# Side-chain edits in a minibinder for methylglyoxal synthase

The target was methylglyoxal synthase from Brucella suis biovar 1.

Target sequence: MTQRLRIALIAHDQKKDDMVAFARAHEQALSRYDIVATGTTGGLIQDACPSLNIHRVKSGPLGGDQQIGAMIAEGTVEVLIFFIDPLSPLPHDVDVKALTRLGSVYDIPMALNRATAEKLVRALD

Starting minibinder sequence: SNMTPAERRNLRILQRVVEKEGLTSEAARQVIAEARALAERGEFNGLLFSEALLRLTALAAEQARQ

In silico complex, binder last:
Amino acid sequence: MTQRLRIALIAHDQKKDDMVAFARAHEQALSRYDIVATGTTGGLIQDACPSLNIHRVKSGPLGGDQQIGAMIAEGTVEVLIFFIDPLSPLPHDVDVKALTRLGSVYDIPMALNRATAEKLVRALD
Amino acid sequence: SNMTPAERRNLRILQRVVEKEGLTSEAARQVIAEARALAERGEFNGLLFSEALLRLTALAAEQARQ
């Protein structure tokens, strides 16, 4: 039996409801994978989607994004889905740049909004 | 070919997006051809994948409106 693919689910505050709705809409597909999510988002997703195997790291403000970045660098997160709020203040630009740089360095598939994430998830099989 | 396993996997994901979304346009074929050429040179990284996926997503939305 091969090891299950691990997918990171991250959302800026204004995108958390969209992330939960995305996870509900794709719960069966996502149930085939291990999920890592930031603390608040992970809790909301788990409540909405009981069948998902979710590991929660810290919330974004407490370093959850850095924890996920470390997992990308170690090869234990292999897909990144990060719903970015482009209208957010400048501090969020730092976490976006850091994670997308790591995704580029380690050649992981990334989707930065719901529409592309839906295409990506359907293509993972 | 200089294609790494990660590049090969990422190219296959894009090909599956085209298949699953039923994309038949020349623009979609060109996105795949460009990605393949980059991957064969060992130059298809995660940012280029994200850009290609975004382009295919836009093409899918455009096709759906027709």
């Amino acid at each position: 039996m091969t090891q299950r693919l691990r997918i990171a689910l991250i959302a800026h505050d204004q995108k958390k409801d969209d992330m939960v709705a995305f996870a509900r809409a794709h719960e069966q597909a996502l149930s085939r994978y291990d999920i890592v999510a930031t603390g608040t988002t992970g809790g909301l997703i788990q409540d909405a989607c009981p069948s998902l195997n979710i590991h929660r790291v810290k919330s974004g403000p407490l370093g959850g994004d850095q924890q996920i970045g470390a997992m990308i660098a170690e090869g234990t997160v292999e897909v990144l889905i990060f719903f970015i709020d482009p209208l957010s203040p400048l501090p969020h630009d730092v976490d976006v740049k850091a994670l997308t740089r790591l995704g580029s360095v380690y050649d992981i598939p990334m989707a930065l909004n719901r529409a592309t994430a839906e295409k990506l998830v359907r293509a993972l099989d | 070919s200089n294609m790494t396993p990660a590049e090969r996997r990422n190219l296959r994901i894009l090909q599956r997006v085209v298949e699953k979304e039923g994309l038949t346009s020349e623009a979609a074929r060109q996105v795949i051809a460009e990605a393949r050429a980059l991957a064969e040179r060992g130059e298809f990284n995660g940012l280029l994948f994200s850009e290609a996926l975004l382009r295919l997503t836009a093409l899918a939305a455009e096709q759906a409106r027709q």

Nothing was measured in a lab: every structure was predicted, and each effect was judged from the computed interface.

## Round 1: L54→E

With L54→E, in helix 3 of the binder, the modelled interface improved greatly. Leucine had rested against target T116, and glutamate did the same, so the contacts alone did not explain the gain. A charged side chain may suit these partly polar surroundings, near target N113 and T116, better than a hydrophobic one. The variant became the current lead.

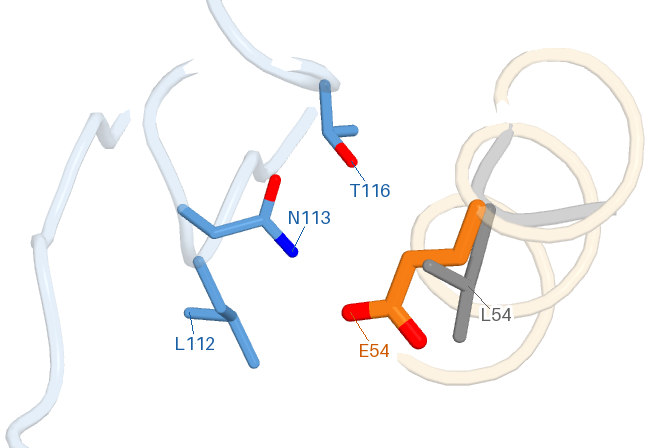
L54→E beside target L112, N113 and T116, with the old side chain in gray, the new one in orange and target residues in blue. In every panel, a dashed line is a polar contact in that particular model; the description keeps to bonds found in a majority of the models.

## Round 2: L53→S

The neighbouring binder edit, L53→S, made the modelled interface deteriorate sharply. Leucine had packed against target T116 and L120, whereas the serine variant could not be placed reliably on the target. Serine is small and polar, and probably left this largely nonpolar patch uncovered. L53 stayed.

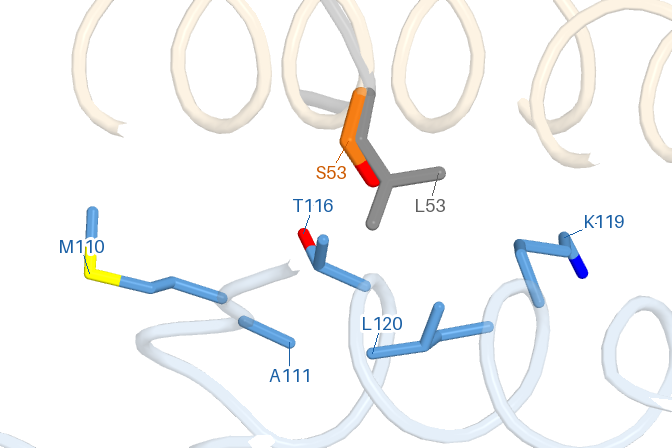
L53→S, overlaid on the current lead's pose, with target M110, A111, T116, K119 and L120.

## Round 3: F44→N

F44→N changed a binder loop, and the modelled interface deteriorated severely. Phenylalanine had only grazed target D107, yet with asparagine the binder's position became uncertain. So marginal a contact hardly accounted for the loss. A hydrophobic residue here may instead support the binder's own fold. The edit was dropped.

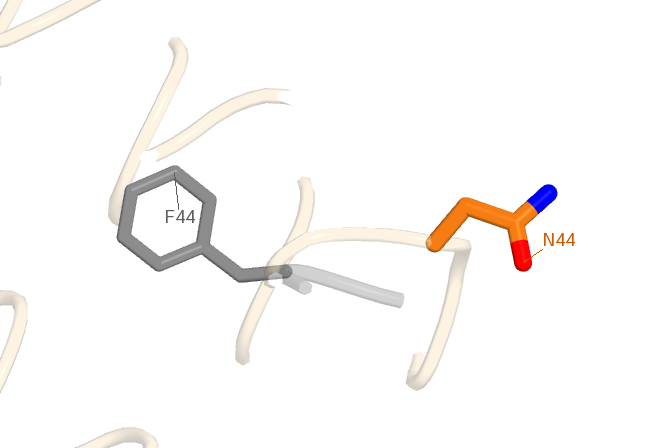
F44→N, superimposed on the current lead's pose, with no target residue near enough to draw.

## Round 4: V17→M

A large deterioration of the modelled interface followed V17→M in binder helix 1. Valine had lain against target K119, and methionine yielded no dependable arrangement of the complex. Lysine has a hydrocarbon stem that a compact nonpolar residue can pack on, and the longer methionine may have crowded it. The current lead kept V17.

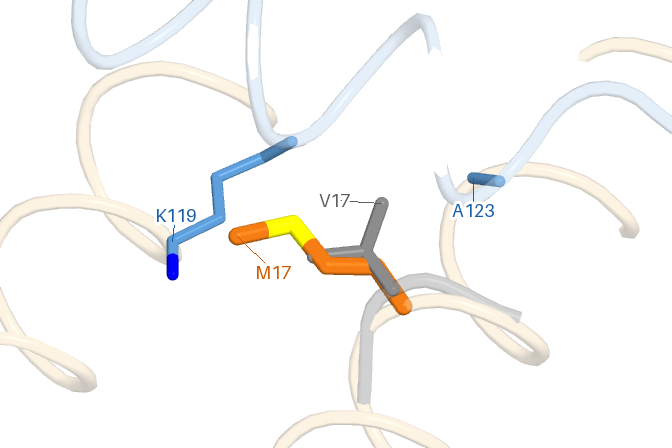
V17→M with target K119 and A123.

## Round 5: L53→F

When the binder received L53→F, the modelled interface deteriorated greatly. Leucine's contacts with target T116 and L120 gave way to an uncertain placement. Phenylalanine is also hydrophobic, but its ring is larger and rigid. Together with the serine result, this suggested that the site needs a particular size and shape as well as nonpolar character. Leucine was retained.

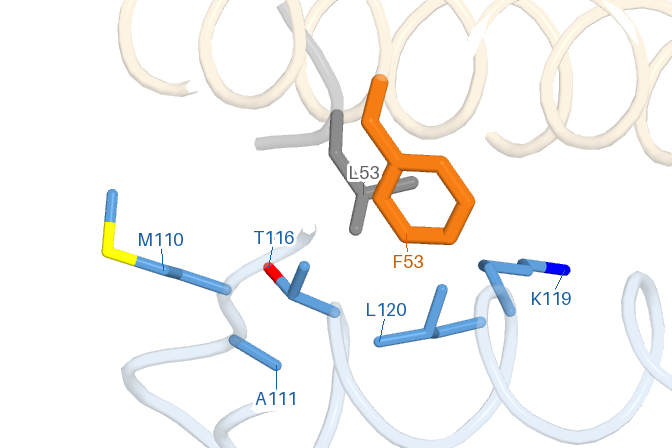
L53→F among target M110, A111, T116, K119 and L120.

## Round 6: R16→G

R16→G, in binder helix 1, caused a steep deterioration of the modelled interface. Arginine had packed against target A123 and hydrogen-bonded to its backbone, while the glycine variant had no trustworthy pose. Glycine offers no side chain for either contact and tends to destabilize helices, and both effects could have contributed. The variant was set aside.

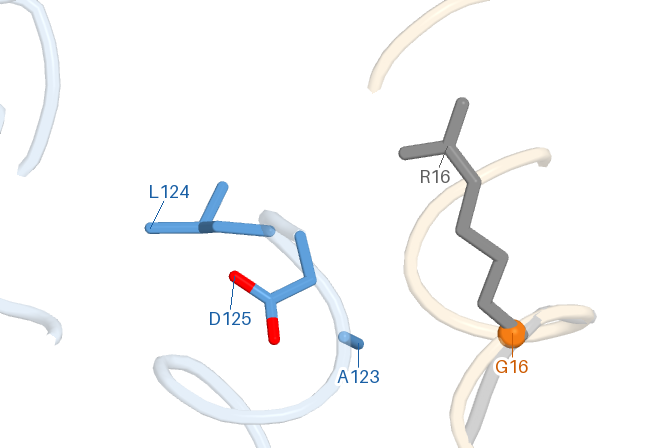
R16→G near target A123, L124 and D125.

## Round 7: E7→Q

The modelled interface improved with E7→Q, early in binder helix 1. Glutamate had held its negative charge close to target D107, which is also negative. Glutamine, similar in size but neutral, touched D107 only lightly, so the gain probably came from relieving repulsion. Q7 joined E54 in the current lead.

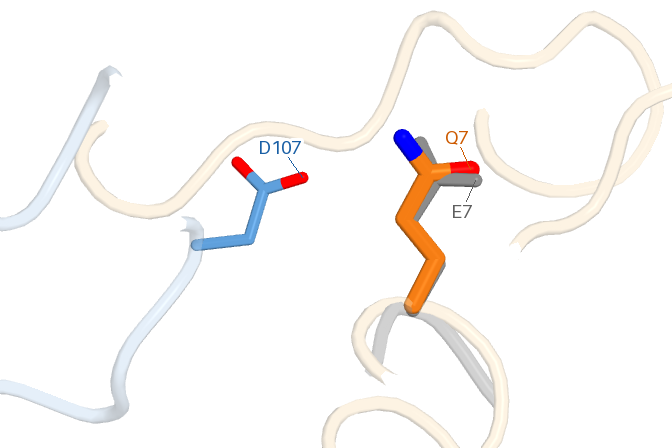
E7→Q next to target D107.

## Round 8: T57→S

After T57→S in binder helix 3, the modelled interface deteriorated. Threonine had nestled against target A115, T116 and K119, while serine, lacking its methyl group, merely brushed them. The salt bridge from binder E21 to target K119 also disappeared. The methyl group may both fill space and help hold that lysine in position. T57 was kept.

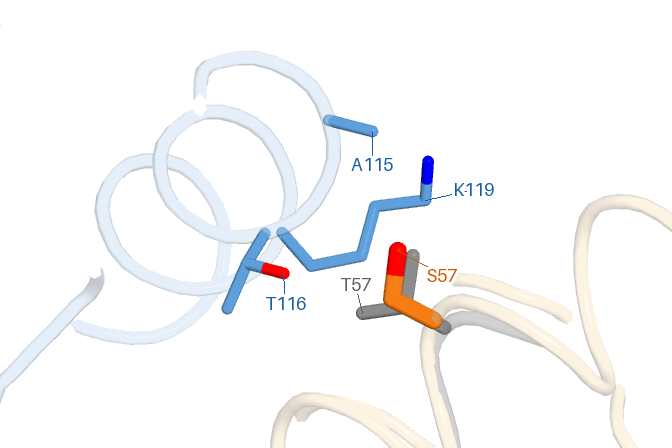
T57→S with target A115, T116 and K119.

## Round 9: R16→M

The binder edit R16→M made the modelled interface deteriorate substantially. Methionine packed against target A123 just as arginine had, so no lost contact explained the result. One possibility is that arginine's positive, hydrogen-bonding tip suits the end of this target helix, with its free backbone carbonyls and the acidic D125. Neither methionine nor glycine has such a tip. R16 remained.

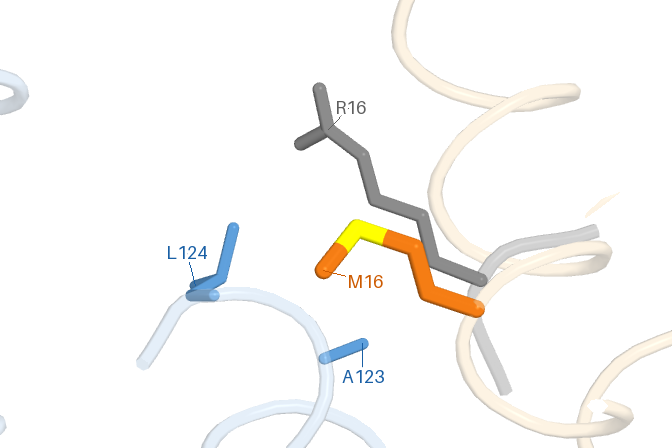
R16→M beside target A123 and L124.

## Round 10: F44→R

With F44→R in the binder loop, the modelled interface deteriorated heavily. Phenylalanine's faint touch on target D107 was gone, and arginine found no consistent partner, despite carrying the opposite charge to that aspartate. Binder I13 gained packing against target L120, which evidently did not compensate. As with asparagine, losing hydrophobic character may have unsettled the loop. The current lead was unchanged.

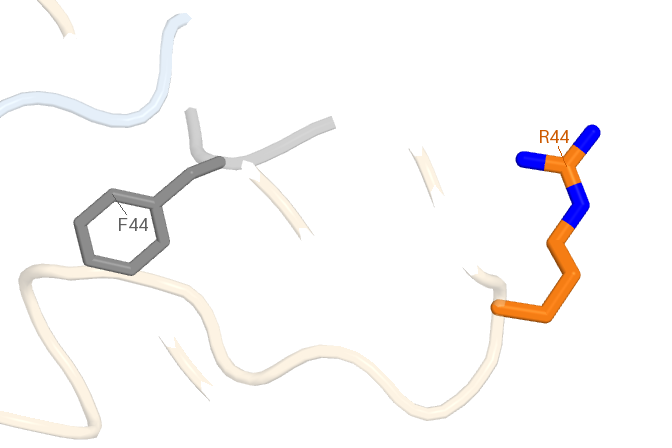
F44→R, with the earlier binder superimposed on the new pose and no target residue close enough to show.

## Round 11: S50→I

S50→I, in binder helix 3, improved the modelled interface. Serine had contacted target M110, and isoleucine reached both M110 and L112, plausibly giving these hydrophobic residues better cover. Elsewhere, binder K20 gained a backbone hydrogen bond with target R122, while binder N10 lost its packing against target P109, so a shift in how the binder sat may also have mattered. I50 was carried forward.

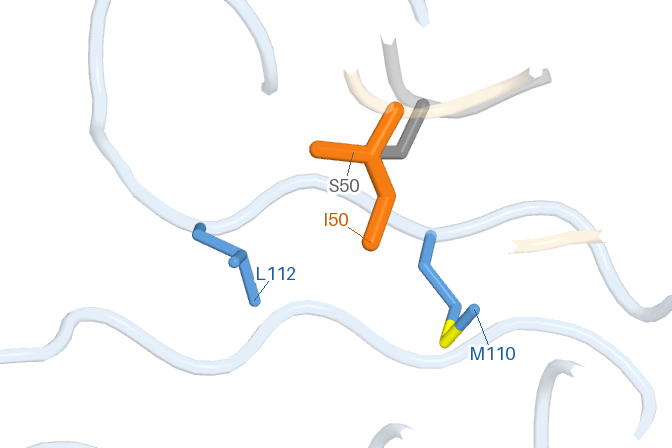
S50→I against target M110 and L112.

## Round 12: N10→L and F49→I

N10→L in binder helix 1 came together with F49→I in helix 3, and the modelled interface deteriorated drastically. N10 had hydrogen-bonded to the backbone of target D107, and F49 had lain on target P109 and M110. The double variant could not be positioned with confidence. Leucine's side chain cannot form that hydrogen bond, and isoleucine lacks the broad aromatic face that packs well on proline. Either edit could have been responsible, since neither was tested alone. Both were discarded.

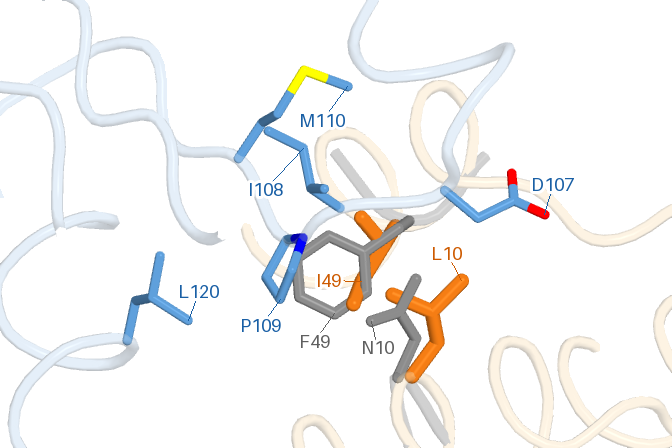
N10→L and F49→I, overlaid on the current lead's pose, with target D107, I108, P109, M110 and L120.

## Round 13: L47→T

The modelled interface deteriorated sharply with L47→T, near the start of binder helix 3. Leucine had leaned on target S104, and threonine left the binder without a reliable placement. Shorter, more polar and less favorable in helices, threonine may have failed to reach the target or disturbed the helix itself. L47 stayed.

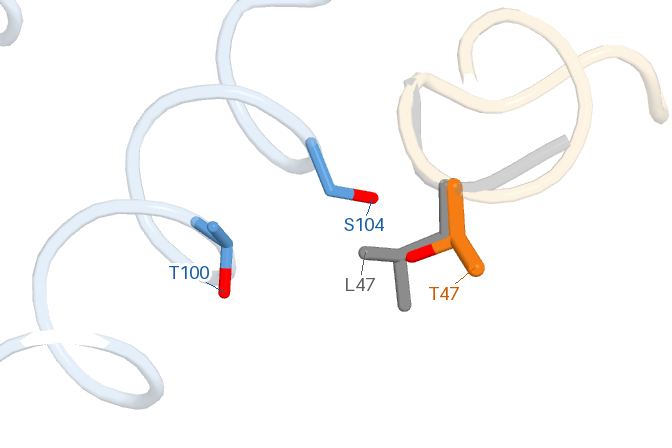
L47→T, superimposed on the current lead's pose, near target T100 and S104.

## Round 14: F44→L and I50→S

F44→L in the binder loop was paired with I50→S in helix 3, and the modelled interface improved. L44 skimmed target D107 much as phenylalanine had, while S50 kept the contact with target M110 but gave up L112.

Other contacts rearranged. Binder Q7 gained a hydrogen bond to target D107, binder N45 settled against target S104, and binder G46 exchanged its backbone hydrogen bond to target D107 for a backbone-to-backbone bond with target G103. The bond between binder K20 and target R122 was lost.

Because I50→S undid round 11, this variant differed from the round 7 design only by F44→L. Leucine was therefore the better residue at 44 alongside S50, perhaps because it stayed hydrophobic while letting the loop sit differently. Whether the return to serine helped was unknown, as L44 was never combined with I50. Both edits passed into the current lead.

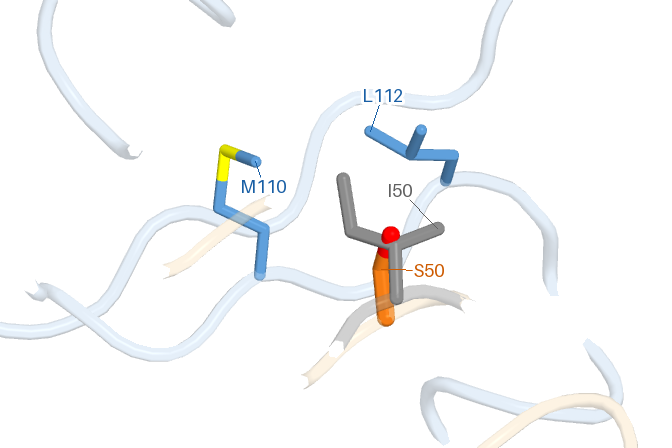
I50→S with target M110 and L112.

## Round 15: E21→Q

E21→Q, in binder helix 1, brought a major deterioration of the modelled interface. Glutamate had packed against target K119 and formed salt bridges with K119 and R122, but with glutamine the pose was uncertain. Since the edit removed the charge while nearly preserving the shape, charge pairing was the likely requirement. The same substitution had helped at binder position 7, where the target neighbour was acidic. E21 was retained.

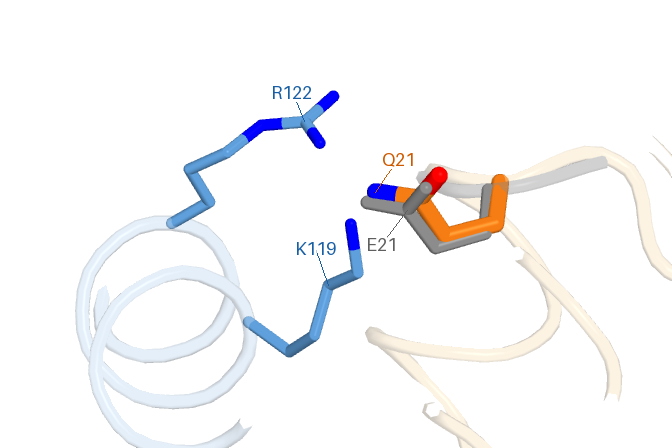
E21→Q, overlaid on the current lead's pose, beside target K119 and R122.

## Round 16: E21→W

With E21→W at the same binder position, the modelled interface deteriorated greatly. No dependable pose replaced the one in which glutamate bridged target K119 and R122. An aromatic ring can stack against lysine or arginine, but here it apparently could not stand in for a negative charge. The edit was rejected.

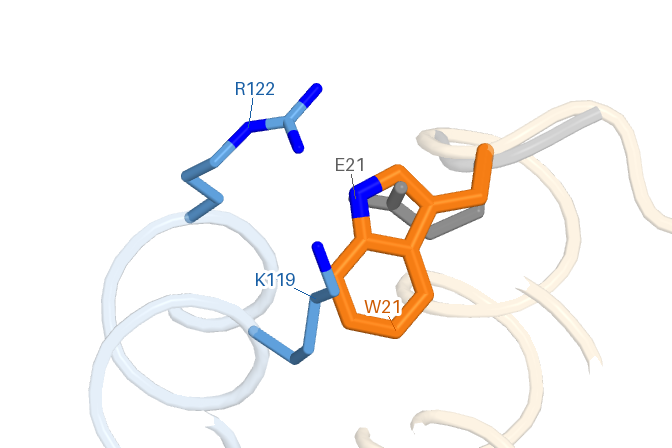
E21→W, superimposed on the current lead's pose, with target K119 and R122.

## Round 17: E54→Y

E54→Y, in binder helix 3, made the modelled interface deteriorate. Tyrosine preserved the packing against target T116, and binder K20 gained a contact with target A123, so the contacts offered no clear cause. Glutamate had now outperformed both leucine and tyrosine, which suggested a preference for a charged, well-hydrated side chain. E54 stayed.

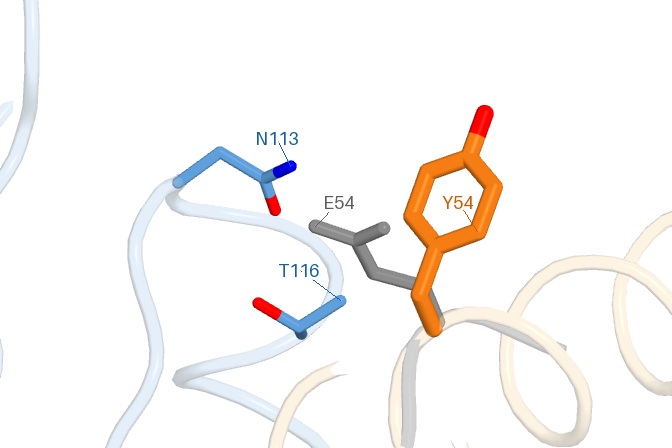
E54→Y near target N113 and T116.

## The best design and what the predictions favored

The round 14 design ranked highest. It carried E7→Q, F44→L and L54→E, and its modelled interface was confidently predicted and greatly improved over the start.

Final sequence: SNMTPAQRRNLRILQRVVEKEGLTSEAARQVIAEARALAERGELNGLLFSEALERLTALAAEQARQ

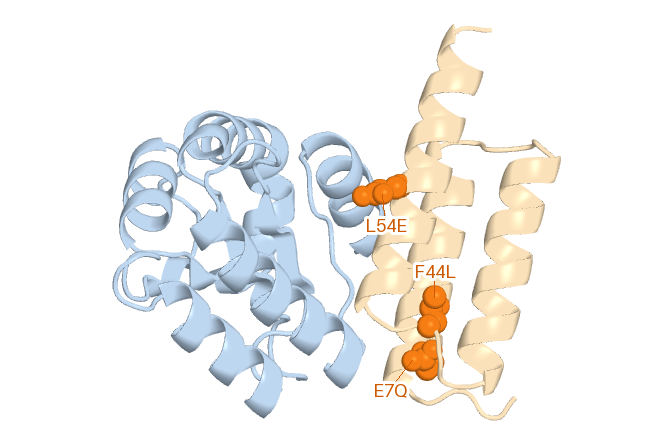
The whole final complex, with the target in pale blue, the binder in pale orange and the side chains changed by E7→Q, F44→L and L54→E as orange spheres.

Along binder helix 3, the predictions favored closely fitted packing: leucine at 53 against target A111 and T116, threonine at 57 against target A115, T116 and K119, and leucine at 47. Binder F49 covered target P109, M110 and L120, though its contribution was never isolated. Glutamate was the best residue tried at 54, while serine and isoleucine at 50 each appeared in a leading design.

Along binder helix 1, they favored matching the target's charges: an acid at 21 facing target K119 and R122, a neutral amide at 7 beside target D107, and arginine at 16 by the backbone of target A123. Compact binder V17 suited target K119. Binder N10 bonded to the backbone of target D107 and binder I13 packed against target P109 and L124, although neither was edited alone. In the binder loop, position 44 did best with a hydrophobic residue, especially leucine.

The changes to avoid, according to these predictions, were an acid beside target D107, loss of charge at binder 16, 21 or 54, a polar residue at 44, smaller side chains at 47, 53 or 57, and bulkier ones at 17 or 53.